The starting design is a nanobody that sits against a mostly helical surface of its target, a DUF1311 domain-containing protein from Synechococcus sp. HK01-R. Every structure and every verdict on binding here is a computed prediction, not a measurement.

Target sequence: MRQLLIVGALALVPQPAAAQPARIQCPGATTPQMRYCAAKSWEQSDAQLRQKVGKRLMEQWHEATKALCSYAYAPYKDGTIYPQMVVGCDDRLNRALLKEFRRRASP

Starting nanobody sequence: QVQLQESGGGLVQPGGSLRLSCAASGDVDDIARMGWYRQSPGKQRELVATIFLRAGPFHVYSVKGRFTISRENAKNAWYLQMNSLKPEDTGVYYCHARLLDGRDSWGQGTQVTVSS

Co-folded model of the target and the binder:
Amino acid sequence: MRQLLIVGALALVPQPAAAQPARIQCPGATTPQMRYCAAKSWEQSDAQLRQKVGKRLMEQWHEATKALCSYAYAPYKDGTIYPQMVVGCDDRLNRALLKEFRRRASP
Amino acid sequence: QVQLQESGGGLVQPGGSLRLSCAASGDVDDIARMGWYRQSPGKQRELVATIFLRAGPFHVYSVKGRFTISRENAKNAWYLQMNSLKPEDTGVYYCHARLLDGRDSWGQGTQVTVSS
Repeated sequence: MRQLLIVGALALVPQPAAAQPARIQCPGATTPQMRYCAAKSWEQSDAQLRQKVGKRLMEQWHEATKALCSYAYAPYKDGTIYPQMVVGCDDRLNRALLKEFRRRASP
Repeated sequence: QVQLQESGGGLVQPGGSLRLSCAASGDVDDIARMGWYRQSPGKQRELVATIFLRAGPFHVYSVKGRFTISRENAKNAWYLQMNSLKPEDTGVYYCHARLLDGRDSWGQGTQVTVSS
């Protein structure tokens, strides 16, 4: 009784959705905007994978894709667009794996 | 769950500096990005700067070159160094974390006032 009323109380709800800025138009016109947009796209694909894959496998997937995408784009690591190259690579790998899960569901 | 606690706000003259700190506790390994938002009087809360787990820091144009977001190596604290402060930087600053499962966590806010 007491614990449910306290936990269900008001303190945790305020200010939910109004925190978002004016939207950056993706894919972005400047290098910082393009990096922002690539990172947001990765967050979306990551969230979708988490619905299909358990935490342990997701951790292994994160380590592998980060290492492989950094390796693949290593020639560009001193360039200003390197961060979005790597996260774009991560995002494309996530979406490729999501495609495999869709194929499995509709053989 | 992640809890966030801000510190470092205050009153400062134009041109001055402040350093905001955010301490995170709880499931800190679940954080996908960490950052700072601000809310000026009569306006919506807006992004100031964030660090993406996979892409590093991003600063909005109005603070680029003046503010710097940084992260402690232990992954449980991040900071906003605010230099060359202007009256338009006045507002309540909230630290923010987005978790890998899509949930958001917010601090309670710290007031920054820049007045001549």

Numbering runs sequentially along each chain and follows no antibody scheme. In the binder's CDR2, F52 lies against target Y36, A39, K40 and E43, A55 touches target R35, and F58 covers target I24, P32 and Y36. Binder R54 reaches past target W42 to form a salt bridge with D90. From CDR1, R33 pairs with target E43, and from CDR3, L100 rests on target R50. Framework residues R45 and W106 meet A19 in a target loop.

Each trial makes one substitution in the template, meaning the best design so far.

Trial 1 changes R to T at position 54. The arginine touches target W42, K66 and V87, hydrogen bonds to the backbone of H62 and pairs with D90. As modeled, the substitution appears to impair binding. The variant cannot be placed reliably on the target, so its contacts are unknown, but a short, neutral threonine could not replace the salt bridge.

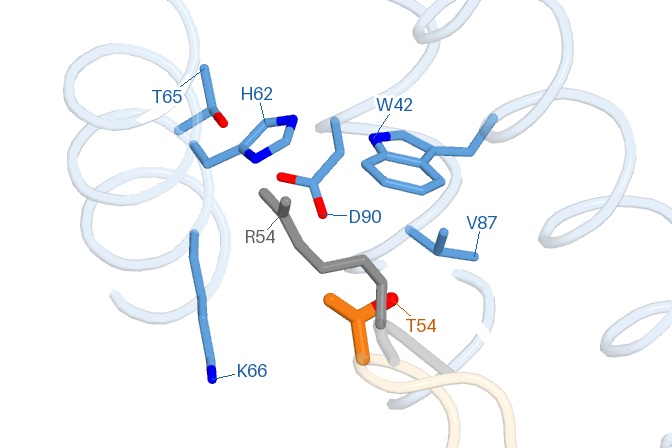
R to T at position 54, laid onto the earlier design's pose, with the old side chain gray, the new one orange and target W42, H62, K66, V87 and D90 in blue. The close-ups each come from a single predicted structure, whose polar contacts are dashed; the text goes by what most predictions agree on, which may be fewer bonds.

Trial 2 replaces the same arginine, the partner of target D90, with R to V at position 54. This variant is predicted to bind less tightly than the template. Again no dependable pose emerges. Valine resembles threonine in shape and likewise lacks the reach and charge of arginine, which may be their shared problem.

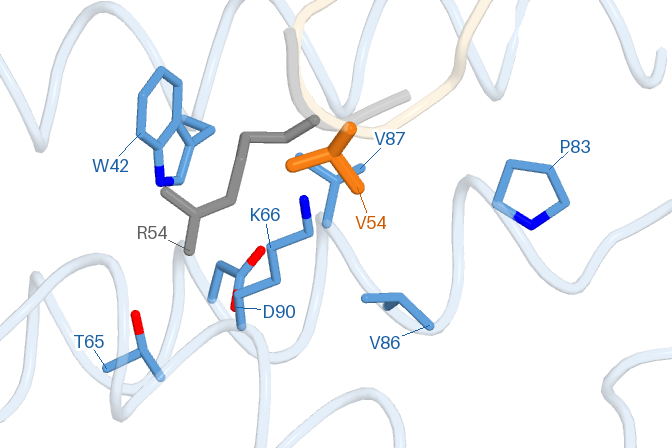
R to V at position 54, laid onto the earlier design's pose, near target W42, K66, V87 and D90.

Trial 3 changes V to I at position 28, a CDR1 site with no consistent target contact. The prediction leaves the binder about as potent as the template, and the substitution is not kept. Isoleucine finds no lasting contact either, so its extra carbon probably has nothing to act on.

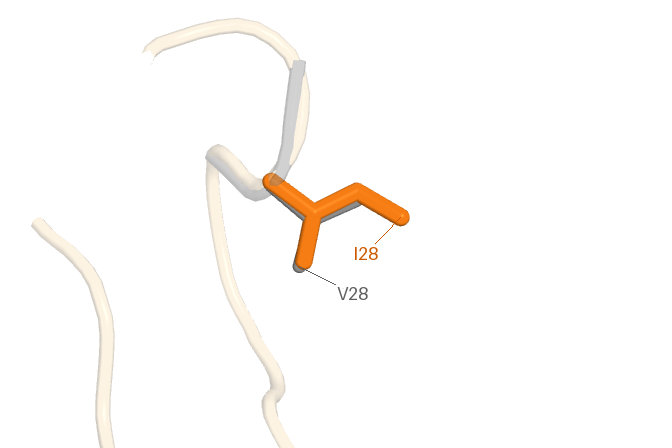
V to I at position 28, with the old binder laid onto the new pose and no target residue near enough to draw.

Trial 4 changes A to L at position 55, where alanine touches only target R35. What comes out is a large improvement in predicted binding. Leucine keeps that contact and reaches target A39, P83 and V87, apparently filling a nonpolar space that a methyl group left open. Elsewhere, binder R98 gains a salt bridge with target E43, which may also contribute. This design becomes the template, and L55 is carried forward.

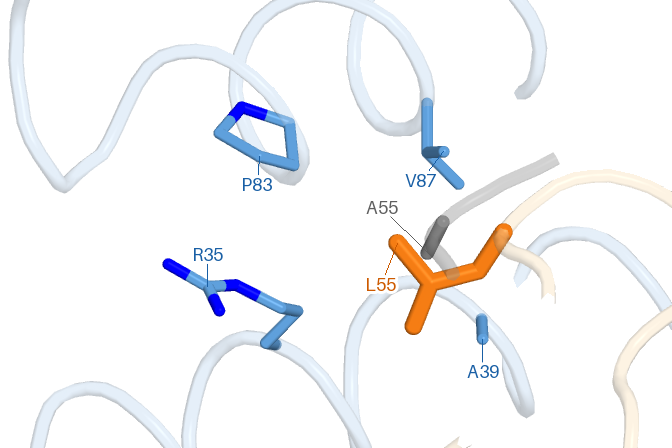
A to L at position 55, among target R35, A39, P83 and V87.

Trial 5 makes R to V at position 54 in the new template, where the arginine lies against target W42 and K66 and pairs with D90. Put simply, the binder is predicted to stick less tightly. Valine touches target A39, W42 and V87, but the salt bridge is gone and the pose moves, separating binder L53 from target W42 and binder W106 from target A19. Nonpolar contact seems a poor trade for the charge pair.

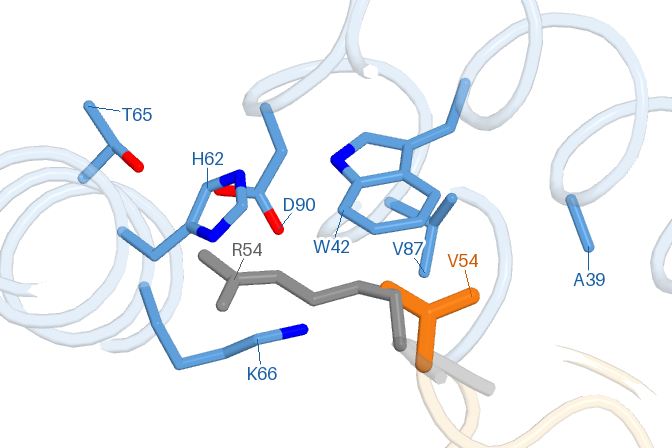
R to V at position 54, with target A39, W42, K66, V87 and D90.

Trial 6 changes F to M at position 58, whose ring covers target I24, P32 and Y36. In the model, this appears to impair binding severely. There is no trustworthy pose to inspect. Methionine is hydrophobic too, so the likely loss is the broad, rigid face that an aromatic ring offers to a proline and a tyrosine.

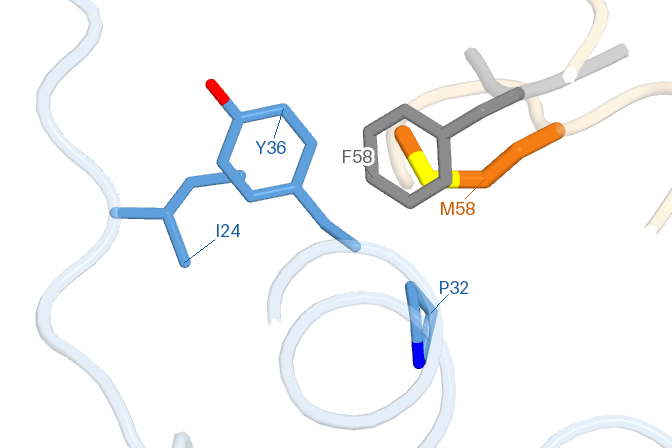
F to M at position 58, beside target I24, P32 and Y36.

Trial 7 changes L to R at position 53, where the template's leucine leans on target W42. The variant is predicted to hold the target less tightly than the template does. Arginine finds no steady partner and the binder shifts, bringing its L55 against target A38 while its R98 loses the salt bridge to target E43. A charged group probably suits the tryptophan less well here, and nearby target R50 may repel it.

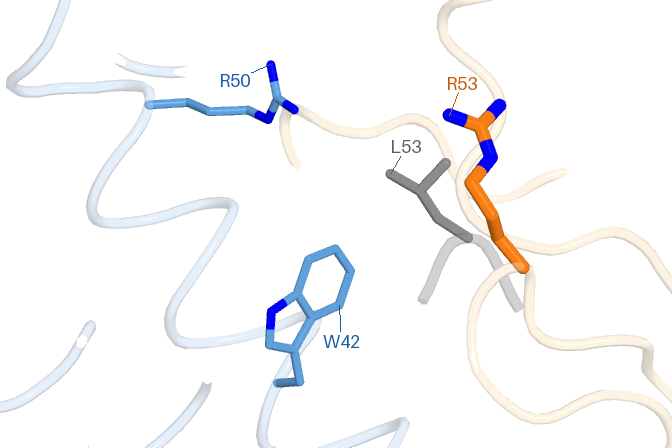
L to R at position 53, with target W42 and R50.

Trial 8 changes R to S at position 33. This arginine forms a salt bridge with target E43 but also sits near the like charge of target K40. The computed result is a binder about as potent as the template, so R33 stays. Serine hydrogen bonds to E43, and the backbone of binder L53 gains a hydrogen bond to the same glutamate. These bonds, with relief from the repulsion, may offset the lost salt bridge.

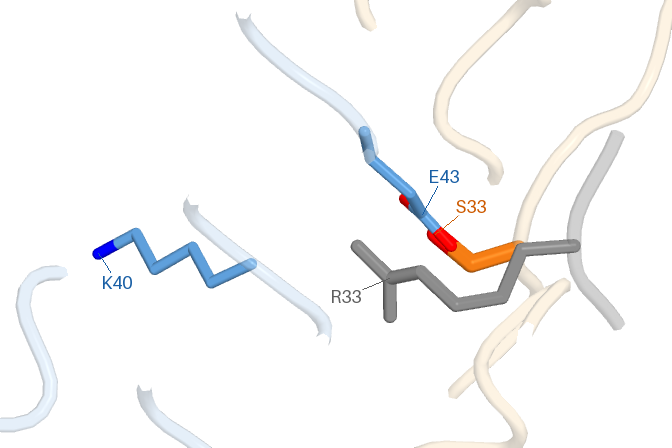
R to S at position 33, with target K40 and E43.

Trial 9 changes R to Y at position 33, again removing the arginine that lies by target K40 and E43. Introducing tyrosine brings a steep decline in predicted binding. The binder's placement becomes uncertain, so contacts offer no explanation. Since serine is tolerated, the ring's bulk is a likelier cause than the missing charge.

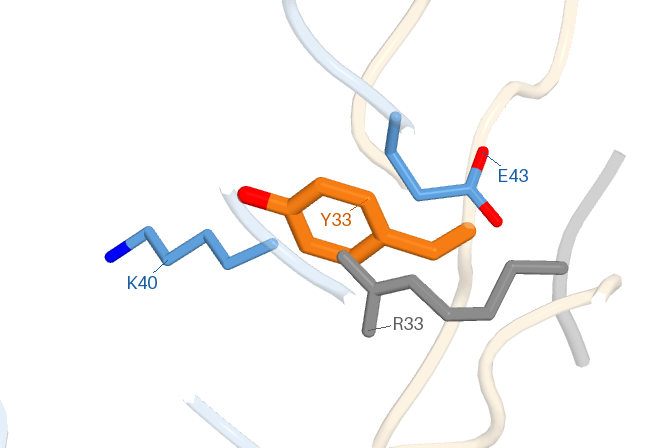
R to Y at position 33, with target K40 and E43.

Trial 10 changes R to G at position 98 in CDR3, where arginine rests against target E43 in a salt bridge. In short, the binder is expected to stick far less tightly. The prediction settles on no reliable pose. Glycine removes both the side chain and its charge and also loosens the backbone, and any of these could matter.

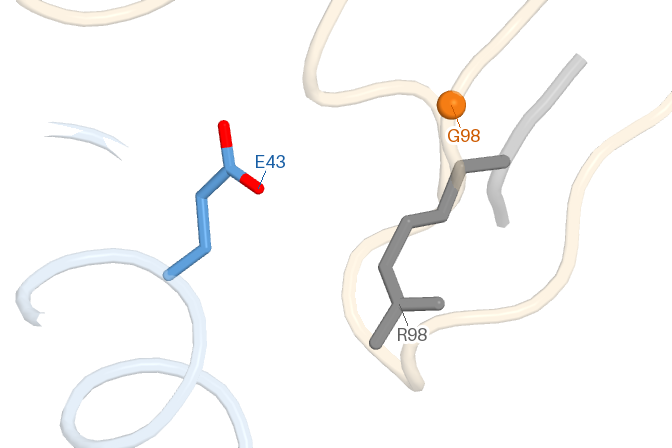
R to G at position 98, with target E43.

Trial 11 changes L to F at position 53, the leucine in contact with target W42. The modeled substitution appears to weaken binding. Phenylalanine still touches W42, while binder W106 loses its contact with target A19. The local contacts do not explain the decline, though the larger, stiffer ring may fit less comfortably than leucine.

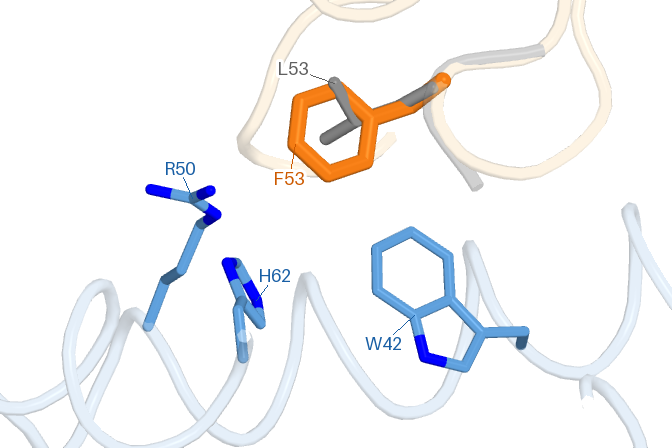
L to F at position 53, near target W42, R50 and H62.

Trial 12 changes R to K at position 54, where arginine touches target W42 and K66 and pairs with D90. This variant is predicted to bind about as tightly as the template, which keeps its arginine. Lysine runs along target W42 and V87 and preserves the salt bridge to D90. Set beside threonine and valine, it suggests that the site needs a long side chain with a positive tip.

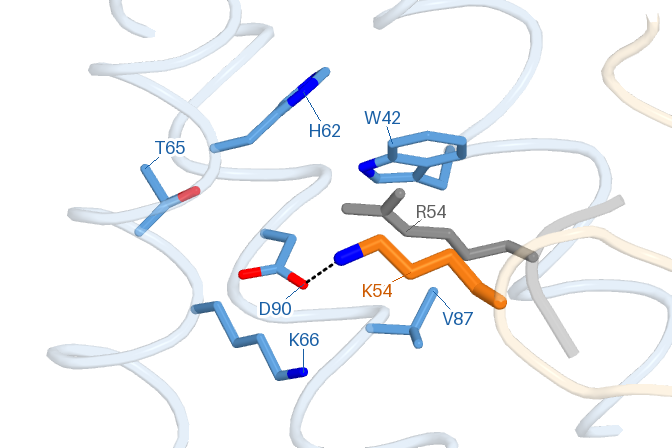
R to K at position 54, with target W42, K66, V87 and D90.

Trial 13 changes L to I at position 55, where leucine nestles among target R35, A39, P83 and V87. By prediction, this renders the binder far less potent than the template. Isoleucine retains R35, P83 and V87 but misses A39. The two residues are isomers, so shape is the likely cause: branching next to the backbone may hinder the fit or strain the loop. The contact change alone looks small for so large an effect.

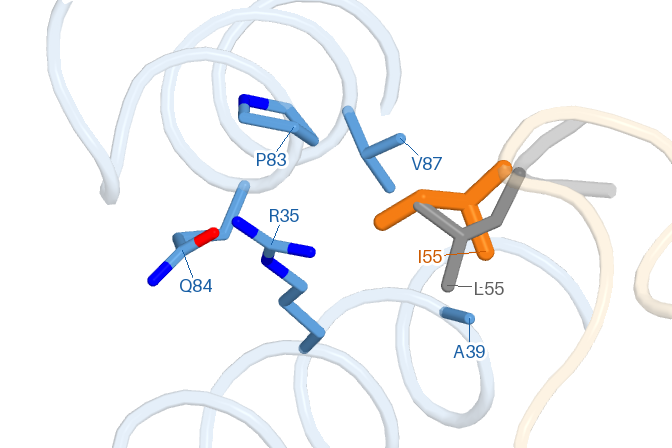
L to I at position 55, among target R35, A39, P83, Q84 and V87.

Trial 14 changes L to D at position 100, where leucine lies against target R50. The result is a decline in predicted binding. Aspartate keeps the contact and even forms a salt bridge with R50, while binder W106 parts from target A19. A new charge pair need not be a gain, and this one may not repay the cost of stripping water from the carboxylate and giving up leucine's nonpolar surface.

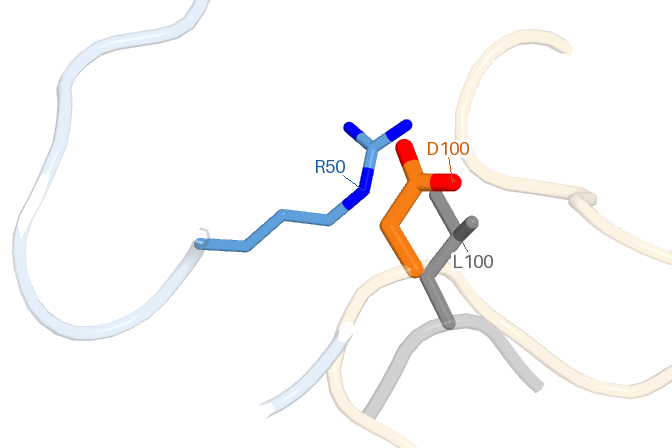
L to D at position 100, with target R50.

Trial 15 changes R to L at position 54, taking away the side chain that spans target W42, K66 and D90. Simply stated, the modeled binder sticks less tightly. Leucine touches target W42 and V87, just as lysine does, but cannot pair with D90. That comparison points to the charge as the important difference.

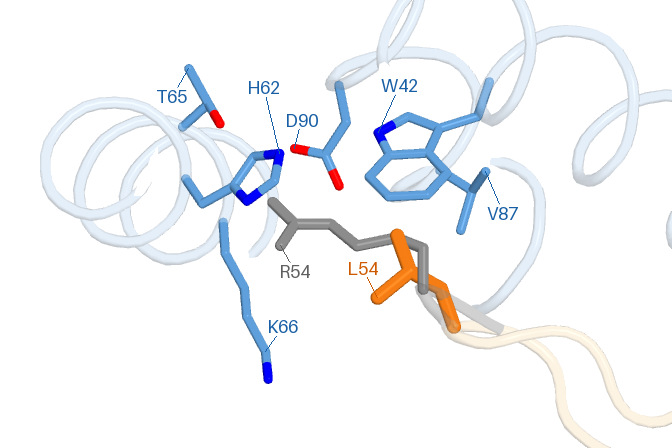
R to L at position 54, with target W42, K66, V87 and D90.

Trial 16 changes R to H at position 54, where the template again offers contact with target W42 and K66 and the bridge to D90. In this model, binding appears to be greatly impaired. Histidine touches only W42, and the binder moves so that its L53 leaves target W42 and its L55 leaves target R35. A short, mostly uncharged ring probably fails to serve D90 and unsettles its neighbors as well.

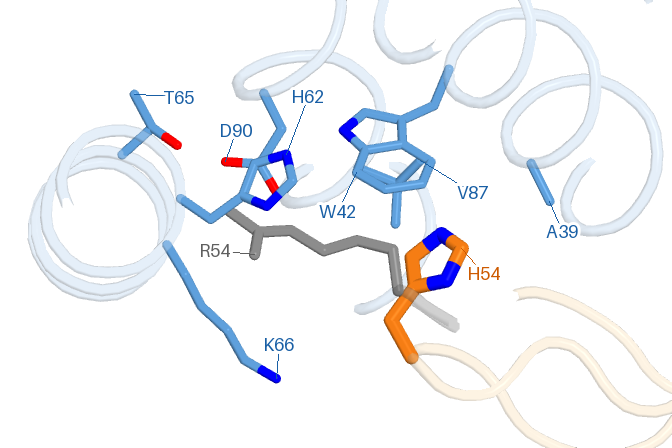
R to H at position 54, with target A39, W42, K66, V87 and D90.

Trial 17 changes F to L at position 52, whose ring lies across target Y36, A39 and K40 in the template. The variant is computed to bind less tightly. Leucine keeps Y36 and A39 but exchanges K40 for target R35, and binder T50 comes into contact with Y36. The flat ring may cover this stretch of helix better than a smaller, branched side chain can.

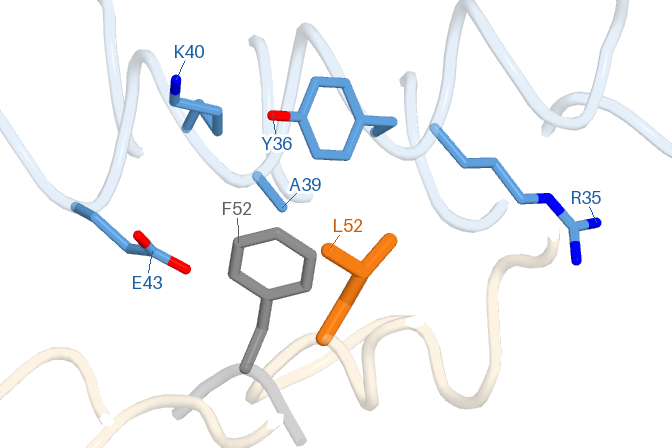
F to L at position 52, with target R35, Y36, A39, K40 and E43.

Trial 18 changes R to Y at position 98, the CDR3 partner of target E43. The prediction makes the binder much less potent than the template. Tyrosine still touches E43 but forms no salt bridge, and binder W106 loses target A19. Taken with the glycine result, this suggests that bulk cannot stand in for positive charge here.

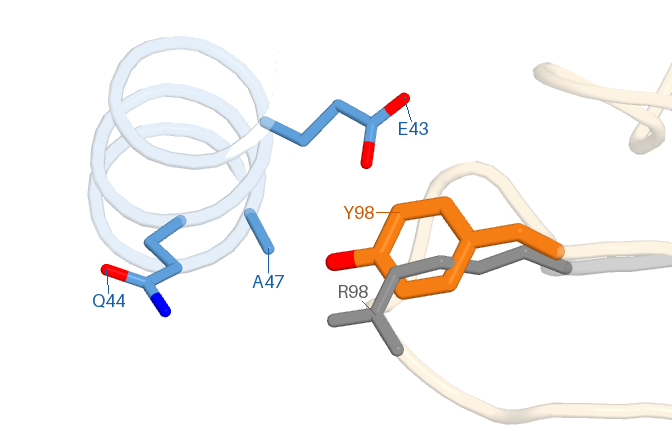
R to Y at position 98, with target E43, Q44 and A47.

Trial 19 changes R to K at position 98, replacing the same arginine that bridges to target E43. Introducing lysine yields an improvement in predicted binding, and the variant becomes the template. Lysine only grazes E43, so the contacts do not account for the gain. It may preserve a longer-range attraction to the glutamate while being easier to accommodate than arginine.

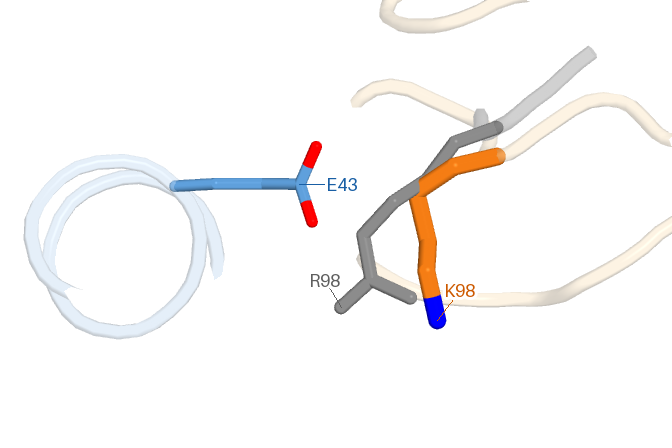
R to K at position 98, with target E43.

The best design overall carries two substitutions, A to L at position 55 and R to K at position 98. It is predicted to bind far better than the starting design, with moderate confidence in the modeled interface.

Final nanobody sequence: QVQLQESGGGLVQPGGSLRLSCAASGDVDDIARMGWYRQSPGKQRELVATIFLRLGPFHVYSVKGRFTISRENAKNAWYLQMNSLKPEDTGVYYCHAKLLDGRDSWGQGTQVTVSS

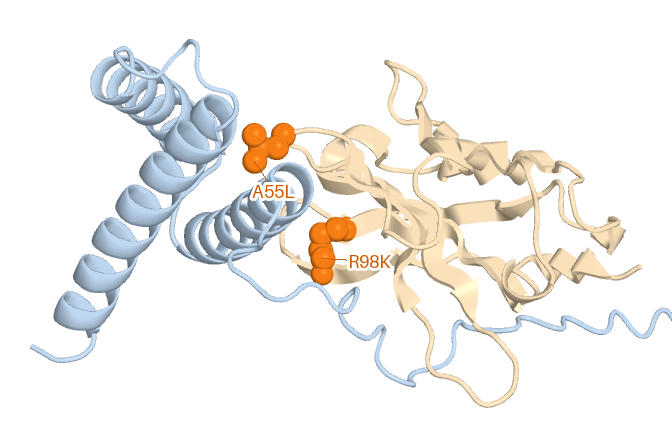
The whole final complex, with the target pale blue, the binder pale orange and the side chains that differ from the start as orange spheres.

For this target, the predictions favor an interface carried by CDR2. They favor leucine at binder position 55, against target R35, A39, P83, Q84 and V87, and a long, positive side chain, arginine or lysine, at position 54 to pass target W42 and pair with D90. Among the residues tried, phenylalanine is preferred at positions 52 and 58, both touching target Y36, and leucine at position 53, against target W42.

Outside that loop, the predictions favor a positive residue at position 98, with lysine ahead of arginine, and leucine over aspartate at position 100, next to target R50. Position 33 accepts either arginine or serine as a polar partner for target E43.

They argue against removing the charge at position 54 or 98, giving up the ring at 52 or 58, placing tyrosine at 33, and placing arginine or phenylalanine at 53. They also caution against treating hydrophobic residues as interchangeable, since at position 55 even isoleucine is predicted to fall far short of leucine.